Side-chain replacements in a minibinder against an ECF-type sigma factor

The target was an RNA polymerase ECF-type sigma factor from Rubrobacteraceae.

Target sequence: METLPESADDVTKPDPLARRLATGNPDAPRQVVERHHAELYRYALTLLRDASAAEDIVQGTFERAFDALGNYPKERIEALRLRPWLYRIALNLVRNAWRHRRREELTAEAPEGSDGRLGASLGFASGPDREAWMDALGALGRLPERQRVAVTLRYLEDLPYAGISEATGWPENTCRTLVRRGIGRLGVFMGELDGTGGH

Starting binder sequence: MSKEKLLKIGEELEKEAMEIAKKEGVDEEKVKKELEKIRKKYEKGVETGLWSKYFRQYGKELSKLKGDFLELFISNYFRTLLKLQEAYS

Backbone model:
């Protein structure tokens, strides 16, 4: 009985789980979902700040991934860098969701209470750890969309810049610049949360 | 326990800050003095549930010396939150 293969340490190289997909191993699709569901959910939730929308993104990501694999030759599947590839699919779906929100705002009243659902959706217990998460995610939500994506991938999902470049389609140097700018803005936003001002 | 983990993370953050100071040519004694100022507040914050406020102060005070410290603070802040989330899951 084969053990579940560990994730590839270098996201810029082919993922061993992709080889299992290419050979038609019947457990491989389940292993992909089990390995990546939580990180994709956190990513989508961070970007959209809506638990229901985040669930839809994760479901849609895997549906599109497995549909695409049905159309790829085996050697292309074996060569996949699964993690950046899954994030690329997810980002496309997130962008669609962002476009829907903007259109909805143009044709309806102000968006309803999305901030209040974020805390419950993260599953944290009450107390200081939950408050710290809410502060961090609130600060992330104030970033421009490209900076929010880049910072989230770099420091919440721990992708190296090469992996961020593959996930976004942006040049690697652009990803570095977006993260630097986003970090600067986060420093300001999170400093405001201190409420002390006089440091 | 999460308190012990937070104290350990603070110690590791200070070690990384000193390594950055050495590598980037920042005045190590000045960095060390800033870290000492913050350490007591952070340790009290861990005991009183205000760890994140004083963790942010590490980044804020060190970034005055060199901007690279802000990235150290932010990256470790998110990693700390993830480690705490995994401990409760």
């Amino acid at each position: 009985m084969e053990t579940l293969p560990e994730s590839a340490d270098d996201v810029t190289k082919p993922d061993p789980l992709a080889r299992r997909l290419a050979t038609g191993n019947p457990d491989a699709p389940r292993q992909v979902v089990e390995r990546h569901h939580a990180e994709l959910y956190r990513y989508a939730l961070t970007l959209l700040r809506d638990a229901s929308a985040a669930e839809d993104i994760v479901q849609g990501t895997f549906e599109r991934a497995f549909d695409a694999l049905g159309n790829y030759p085996k050697e292309r599947i074996e060569a996949l860098r699964l993690r950046p590839w899954l994030y690329r699919i997810a980002l496309n779906l997130v962008r669609n969701a962002w476009r829907h929100r903007r259109r909805e705002e143009l044709t309806a009243e102000a968006p309803e209470g999305s901030d209040g659902r974020l805390g419950a959706s993260l599953g944290f217990a009450s107390g200081p750890d939950r408050e710290a998460w809410m502060d961090a995610l609130g600060a992330l939500g104030r970033l421009p969309e490209r900076q929010r994506v880049a910072v989230t991938l770099r420091y919440l999902e721990d992708l190296p810049y090469a992996g961020i470049s593959e996930a976004t389609g942006w040049p690697e140097n652009t990803c570095r610049t977006l993260v630097r700018r986003g970090i600067g803005r986060l420093g300001v936003f999170m400093g405001e949360l201190d409420g002390t001002g006089g440091h | 326990m999460s308190k012990e983990k937070l104290l350990k993370i603070g110690e590791e953050l200070e070690k990384e800050a000193m390594e950055i100071a050495k590598k980037e040519g920042v005045d190590e004694e000045k960095v060390k003095k800033e870290l000492e100022k913050i350490r007591k507040k952070y340790e009290k914050g861990v005991e009183t549930g205000l760890w994140s406020k004083y963790f942010r102060q590490y980044g804020k005070e060190l970034s005055k010396l060199k901007g690279d410290f802000l990235e150290l603070f932010i990256s470790n802040y998110f990693r700390t939150l993830l480690k705490l989330q995994e401990a409760y899951s």

None of these binders was made or assayed, so all structures and binding effects are predictions.

Round 1 made the replacement Leu84Thr in the binder's fourth helix. With it in the sequence, predicted affinity was about unchanged. Leucine had only grazed target Asp129, and threonine made no steady contact. The pose shifted and traded contacts elsewhere, and the starting design remained the parent sequence, the best so far and the basis for the next round.

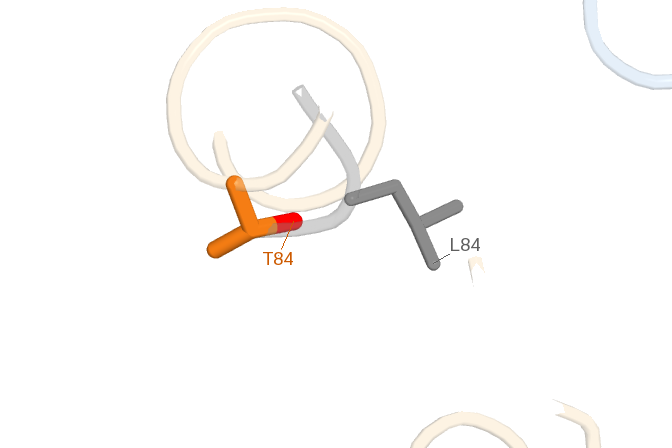
Leu84Thr, with the old binder laid onto the new pose, the old side chain gray and the new one orange; target residues, blue in close-ups, are too distant to appear. The close-ups each come from a single predicted structure, whose polar contacts are dashed; a bond that most other predictions lack is treated as absent in the text.

Round 2 tried Leu81Arg in the same helix. The predicted consequence was greatly weakened binding. Leucine had rested against target Ala132 and Trp133, whereas the variant had no reliable pose. That nonpolar patch probably could not compensate a charged group for losing its surrounding water.

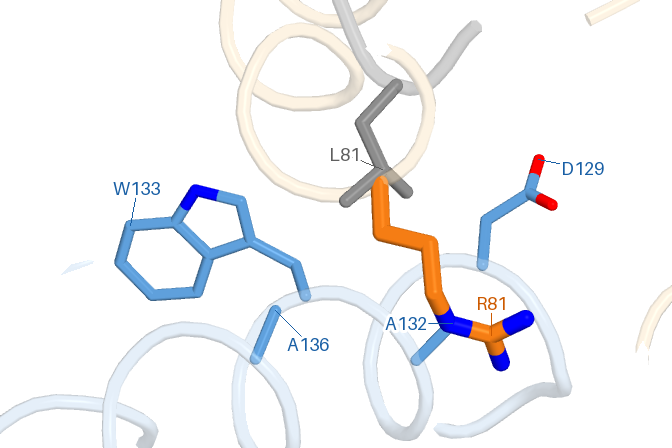
Leu81Arg with target Asp129, Ala132, Trp133 and Ala136.

Round 3 introduced Ser75Met, also in helix 4. The modeled complex suggested looser binding than with the parent sequence. Both side chains lay against target Tyr155, so the longer methionine found no new partner. The site may simply suit a small residue.

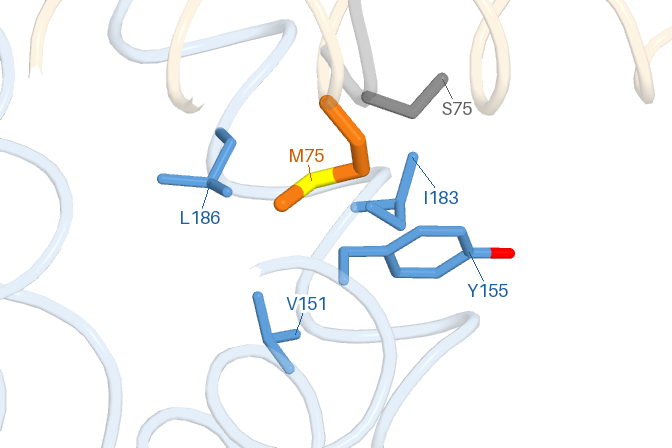
Ser75Met with target Val151, Tyr155, Ile183 and Leu186.

Round 4 placed Phe78Pro in helix 4. Relative to the parent sequence, it greatly weakened the predicted association. Phenylalanine had nestled among target Ala136, Leu140, Tyr155 and Leu186, and the variant could not be placed with confidence. Proline removed the ring and, lacking a backbone amide hydrogen, may also have disrupted the helix.

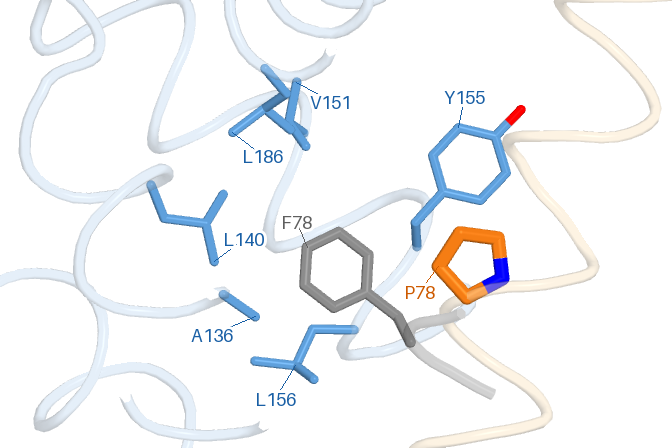
Phe78Pro laid onto the earlier design's pose, with target Ala136, Leu140, Tyr155 and Leu186.

Round 5 made Gly49Phe in a binder loop. The predicted effect was much weaker binding. Glycine had just brushed target Pro128, and no dependable pose emerged with phenylalanine. The loop may have needed glycine's backbone freedom, or lacked room for a ring.

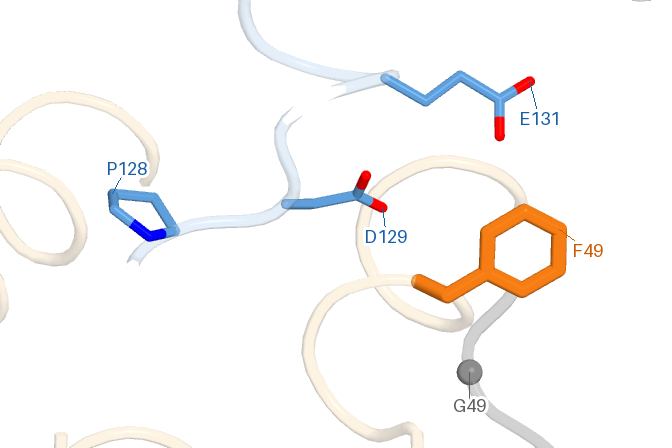
Gly49Phe with target Pro128, Asp129 and Glu131.

Round 6 tried Tyr88Leu near the end of helix 4. Once it was in place, predicted affinity was far lower. Tyrosine had formed a hydrogen bond with target Asp129, which a leucine side chain cannot do, and the variant's placement became uncertain. Loss of the hydroxyl, the ring or both could have been responsible.

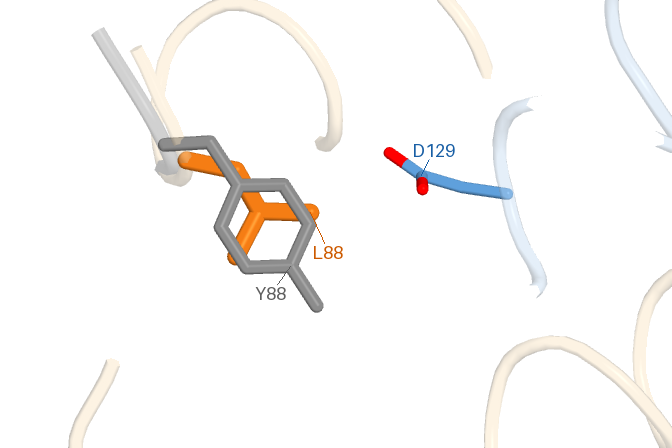
Tyr88Leu with target Asp129.

Round 7 introduced Tyr54Phe in helix 3. The computed consequence was strengthened binding. Neither residue touched the target steadily, so removing the hydroxyl presumably acted indirectly. The pose shifted, bringing binder Trp51, Ser52 and Phe55 against target Pro128, Glu131 and Ala132, respectively. Binder Trp51 lost its hydrogen bond to target Asp129, and binder Arg56 lost its contact with target Met190 and salt bridge to target Asp194. This variant became the parent sequence.

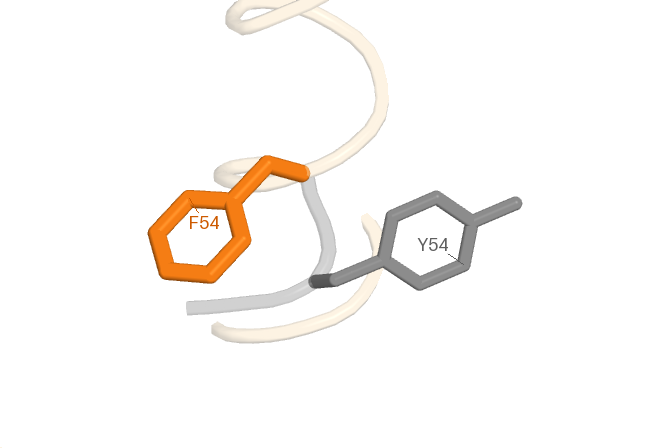
Tyr54Phe, with the old binder laid onto the new pose and no target residue near enough to draw.

Round 8 returned to helix 4 with Phe78Leu. The modeled complex pointed to much looser binding than the new parent sequence had. Phenylalanine had reached target Ala136, Leu140, Tyr155, Leu156 and Met190, while leucine kept only Tyr155 and Leu156. Because leucine is both nonpolar and comfortable in helices, the result suggested that this pocket needed the ring's size and shape.

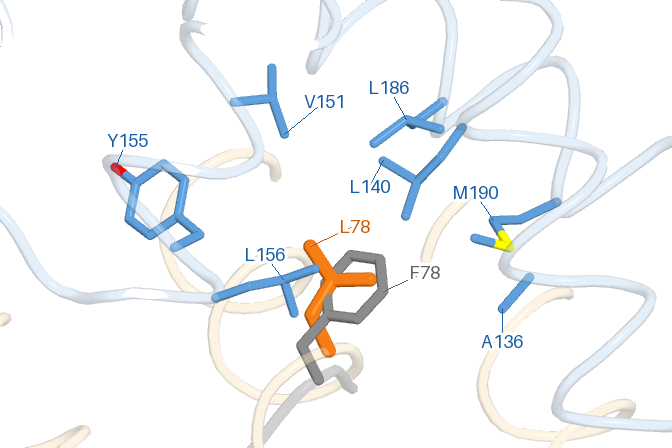
Phe78Leu with target Ala136, Leu140, Tyr155, Leu156 and Met190.

Round 9 made Leu81Lys. Compared with the parent sequence, it sharply weakened the computed association. Leucine's fit against target Ala132 and Trp133 gave way to a complex with no trustworthy pose. As with arginine, a long, positively charged side chain appeared ill suited to this patch.

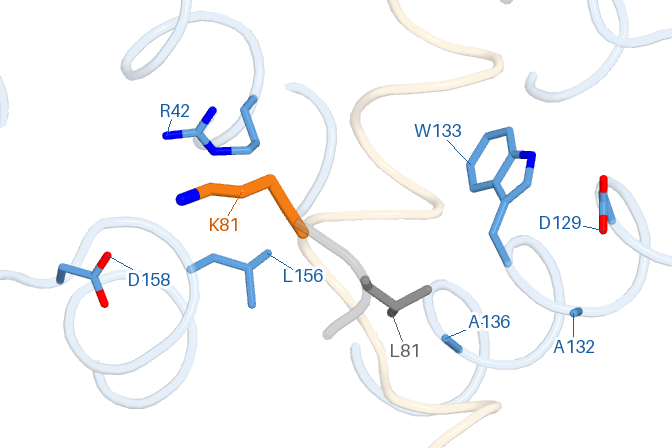
Leu81Lys with target residues including Asp129, Ala132, Trp133 and Ala136.

Round 10 tried Leu81Ile. Its predicted effect was that binding got weaker, though less severely than with the charged replacements. Isoleucine kept target Ala132 and Trp133 and added Ala136, but the pose moved and binder Ser52 and Phe55 lost the contacts gained in round 7. Branching next to the backbone may have made it a poorer fit despite the added contact.

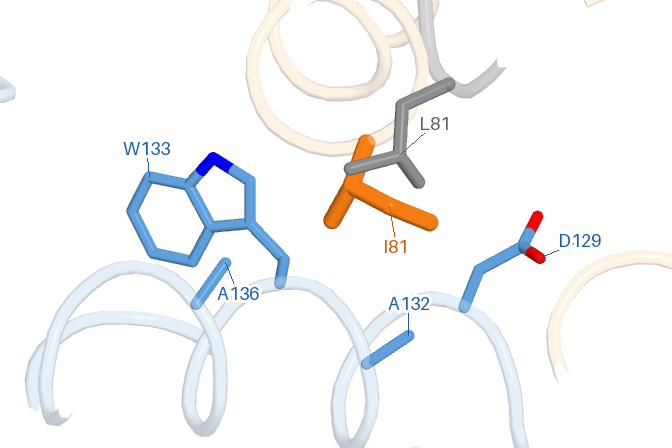
Leu81Ile with target Asp129, Ala132, Trp133 and Ala136.

Round 11 introduced Leu84His in helix 4. With histidine there, expected affinity was far lower. In this parent sequence leucine lay against target Asp129, whereas histidine had no steady partner. The pose shifted, and binder Trp51, Ser52 and Phe55 gave up the packing gained in round 7. Threonine had also lacked a partner yet was tolerated in the starting design, so the rearrangement may have mattered more than the missing contact.

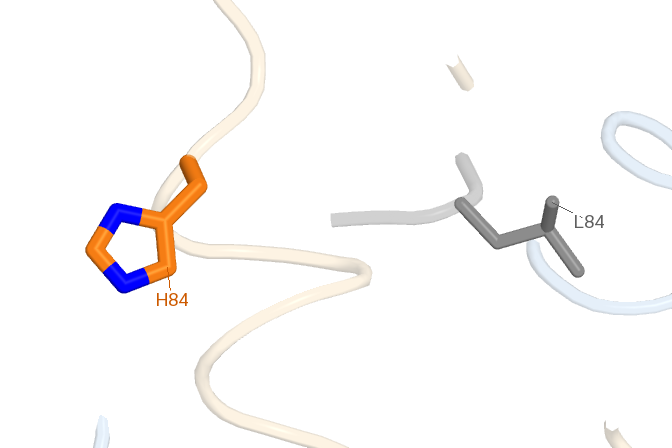
Leu84His, with the old binder laid onto the new pose and no target residue within drawing range.

Round 12 placed Leu50Asp in the loop before helix 3. The predicted consequence was greatly strengthened binding. Neither side chain made steady contact with the target. Elsewhere, binder Ile74 gained packing against target Tyr155 and binder Tyr88 against target Asp129, while binder Phe78 lost target Ala136 and binder Leu84 lost target Asp129. These exchanges did not explain so large a gain. One possibility is that aspartate, which favors water and turns, suited the loop better than leucine. The variant became the parent sequence, now carrying Leu50Asp/Tyr54Phe.

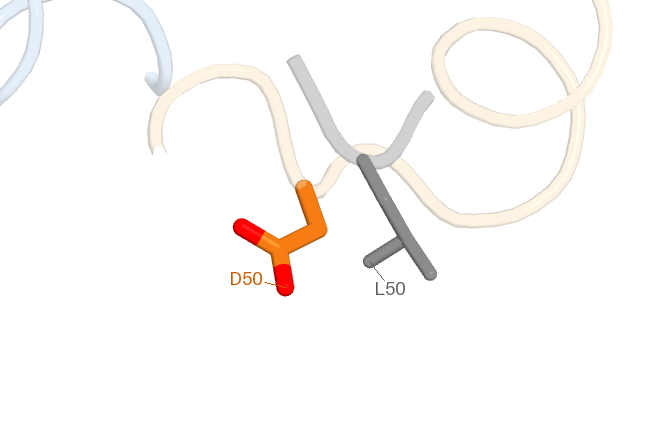
Leu50Asp, with no target residue close enough to show.

Round 13 made Leu82Gly in helix 4. The modeled complex suggested a much looser hold on the target than the parent sequence had. Leucine had pressed against target Arg42, Trp133 and Leu156, which glycine scarcely reached. Removing the side chain probably left a gap, and glycine also tends to destabilize helices.

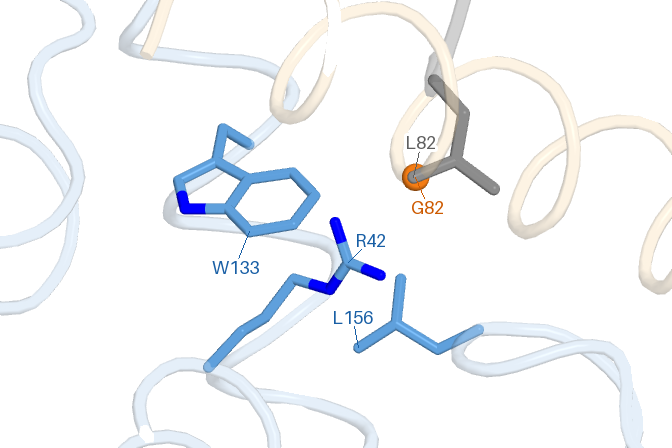
Leu82Gly with target Arg42, Trp133 and Leu156.

Round 14 tried Ser63Arg in helix 3. Relative to the parent sequence, it greatly weakened the modeled association. Serine had lightly touched target Gly187 and Gly191; arginine leaned on Gly191 and formed a salt bridge with target Asp194. However, the pose shifted, binder Lys60 lost its own bridge to that aspartate, and binder Arg56 and Glu71 left target Leu193 and Ile183, respectively. The new charge pair seemed to displace an existing one at a cost in packing.

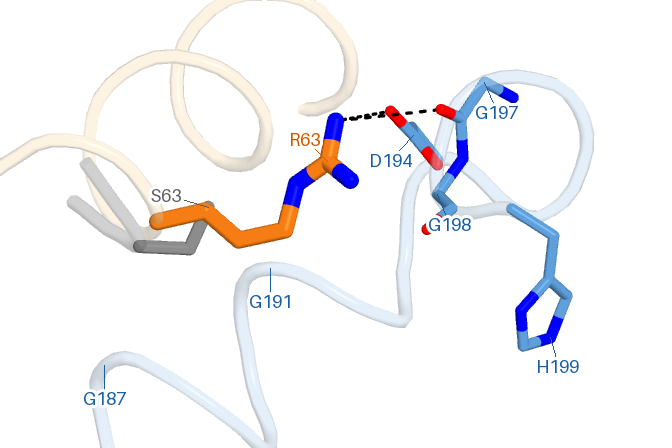
Ser63Arg with target residues including Gly187, Gly191 and Asp194.

Round 15 introduced Tyr77Met in helix 4. The expected effect was binding neither much stronger nor much weaker. Both residues sat against target Met190, suggesting that a flexible nonpolar chain could stand in for the ring. The parent sequence kept its tyrosine.

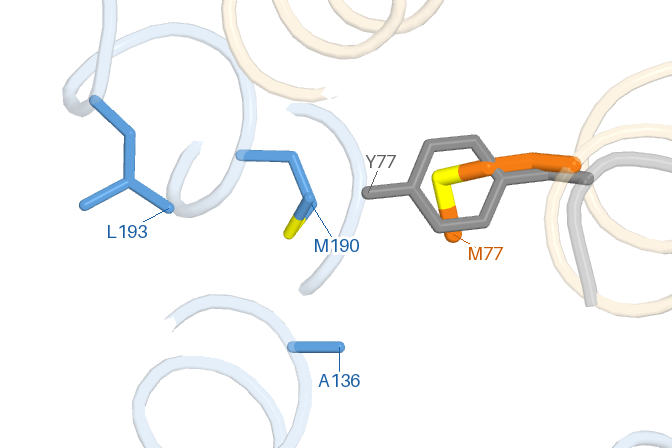
Tyr77Met with target Ala136, Met190 and Leu193.

Round 16 made Glu71Trp in helix 4. Once tryptophan was in the sequence, predicted affinity was far lower. Glutamate had lain against target Ile183, but tryptophan met target Leu4 and Pro5 instead. Binder Arg56, Ile74 and Tyr88 lost packing with target Leu193, Tyr155 and Asp129, respectively, so the bulky ring may have unsettled the wider interface.

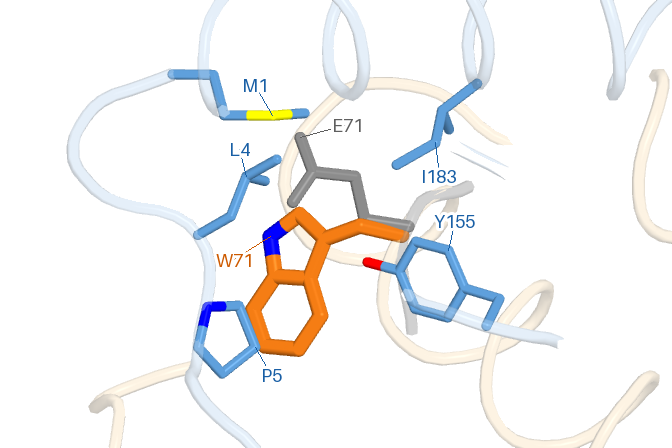
Glu71Trp with target Met1, Leu4, Pro5, Tyr155 and Ile183.

The best design overall was Leu50Asp/Tyr54Phe, which had a confidently modeled interface and was predicted to bind far better than the start.

Final binder sequence: MSKEKLLKIGEELEKEAMEIAKKEGVDEEKVKKELEKIRKKYEKGVETGDWSKFFRQYGKELSKLKGDFLELFISNYFRTLLKLQEAYS

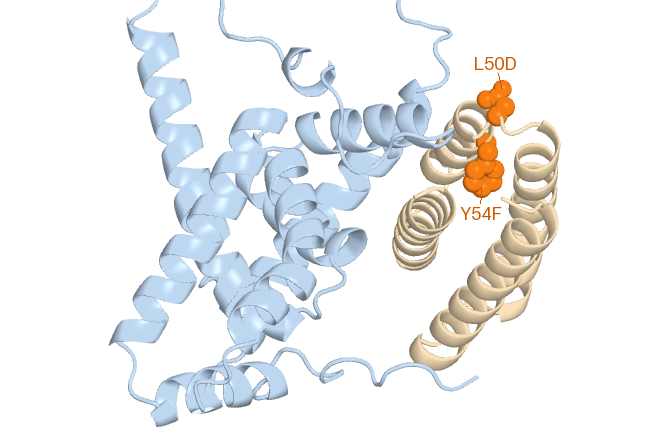
The whole final complex, with the target pale blue, the binder pale orange and the Leu50Asp/Tyr54Phe side chains as orange spheres.

Against this target, the predictions favored a largely nonpolar face on binder helix 4. They preferred phenylalanine at 78 for target Leu140, Tyr155, Leu156, Leu186 and Met190, leucines at 81 and 82 around target Trp133, and tyrosine at 88 beside target Asp129. Binder Leu70, Ile74, Gln85 and helix 3 residues such as Lys60 added contacts but were never varied. Both gains, aspartate at 50 and phenylalanine at 54, came at binder positions without steady target contact.

The predictions tolerated methionine at binder position 77 and, in the starting design, threonine at 84. They disfavored positive charge or isoleucine at 81, histidine at 84, the smaller residues tried at 78, 82 and 88, and the bulkier ones tried in place of Gly49, Ser63, Glu71 and Ser75.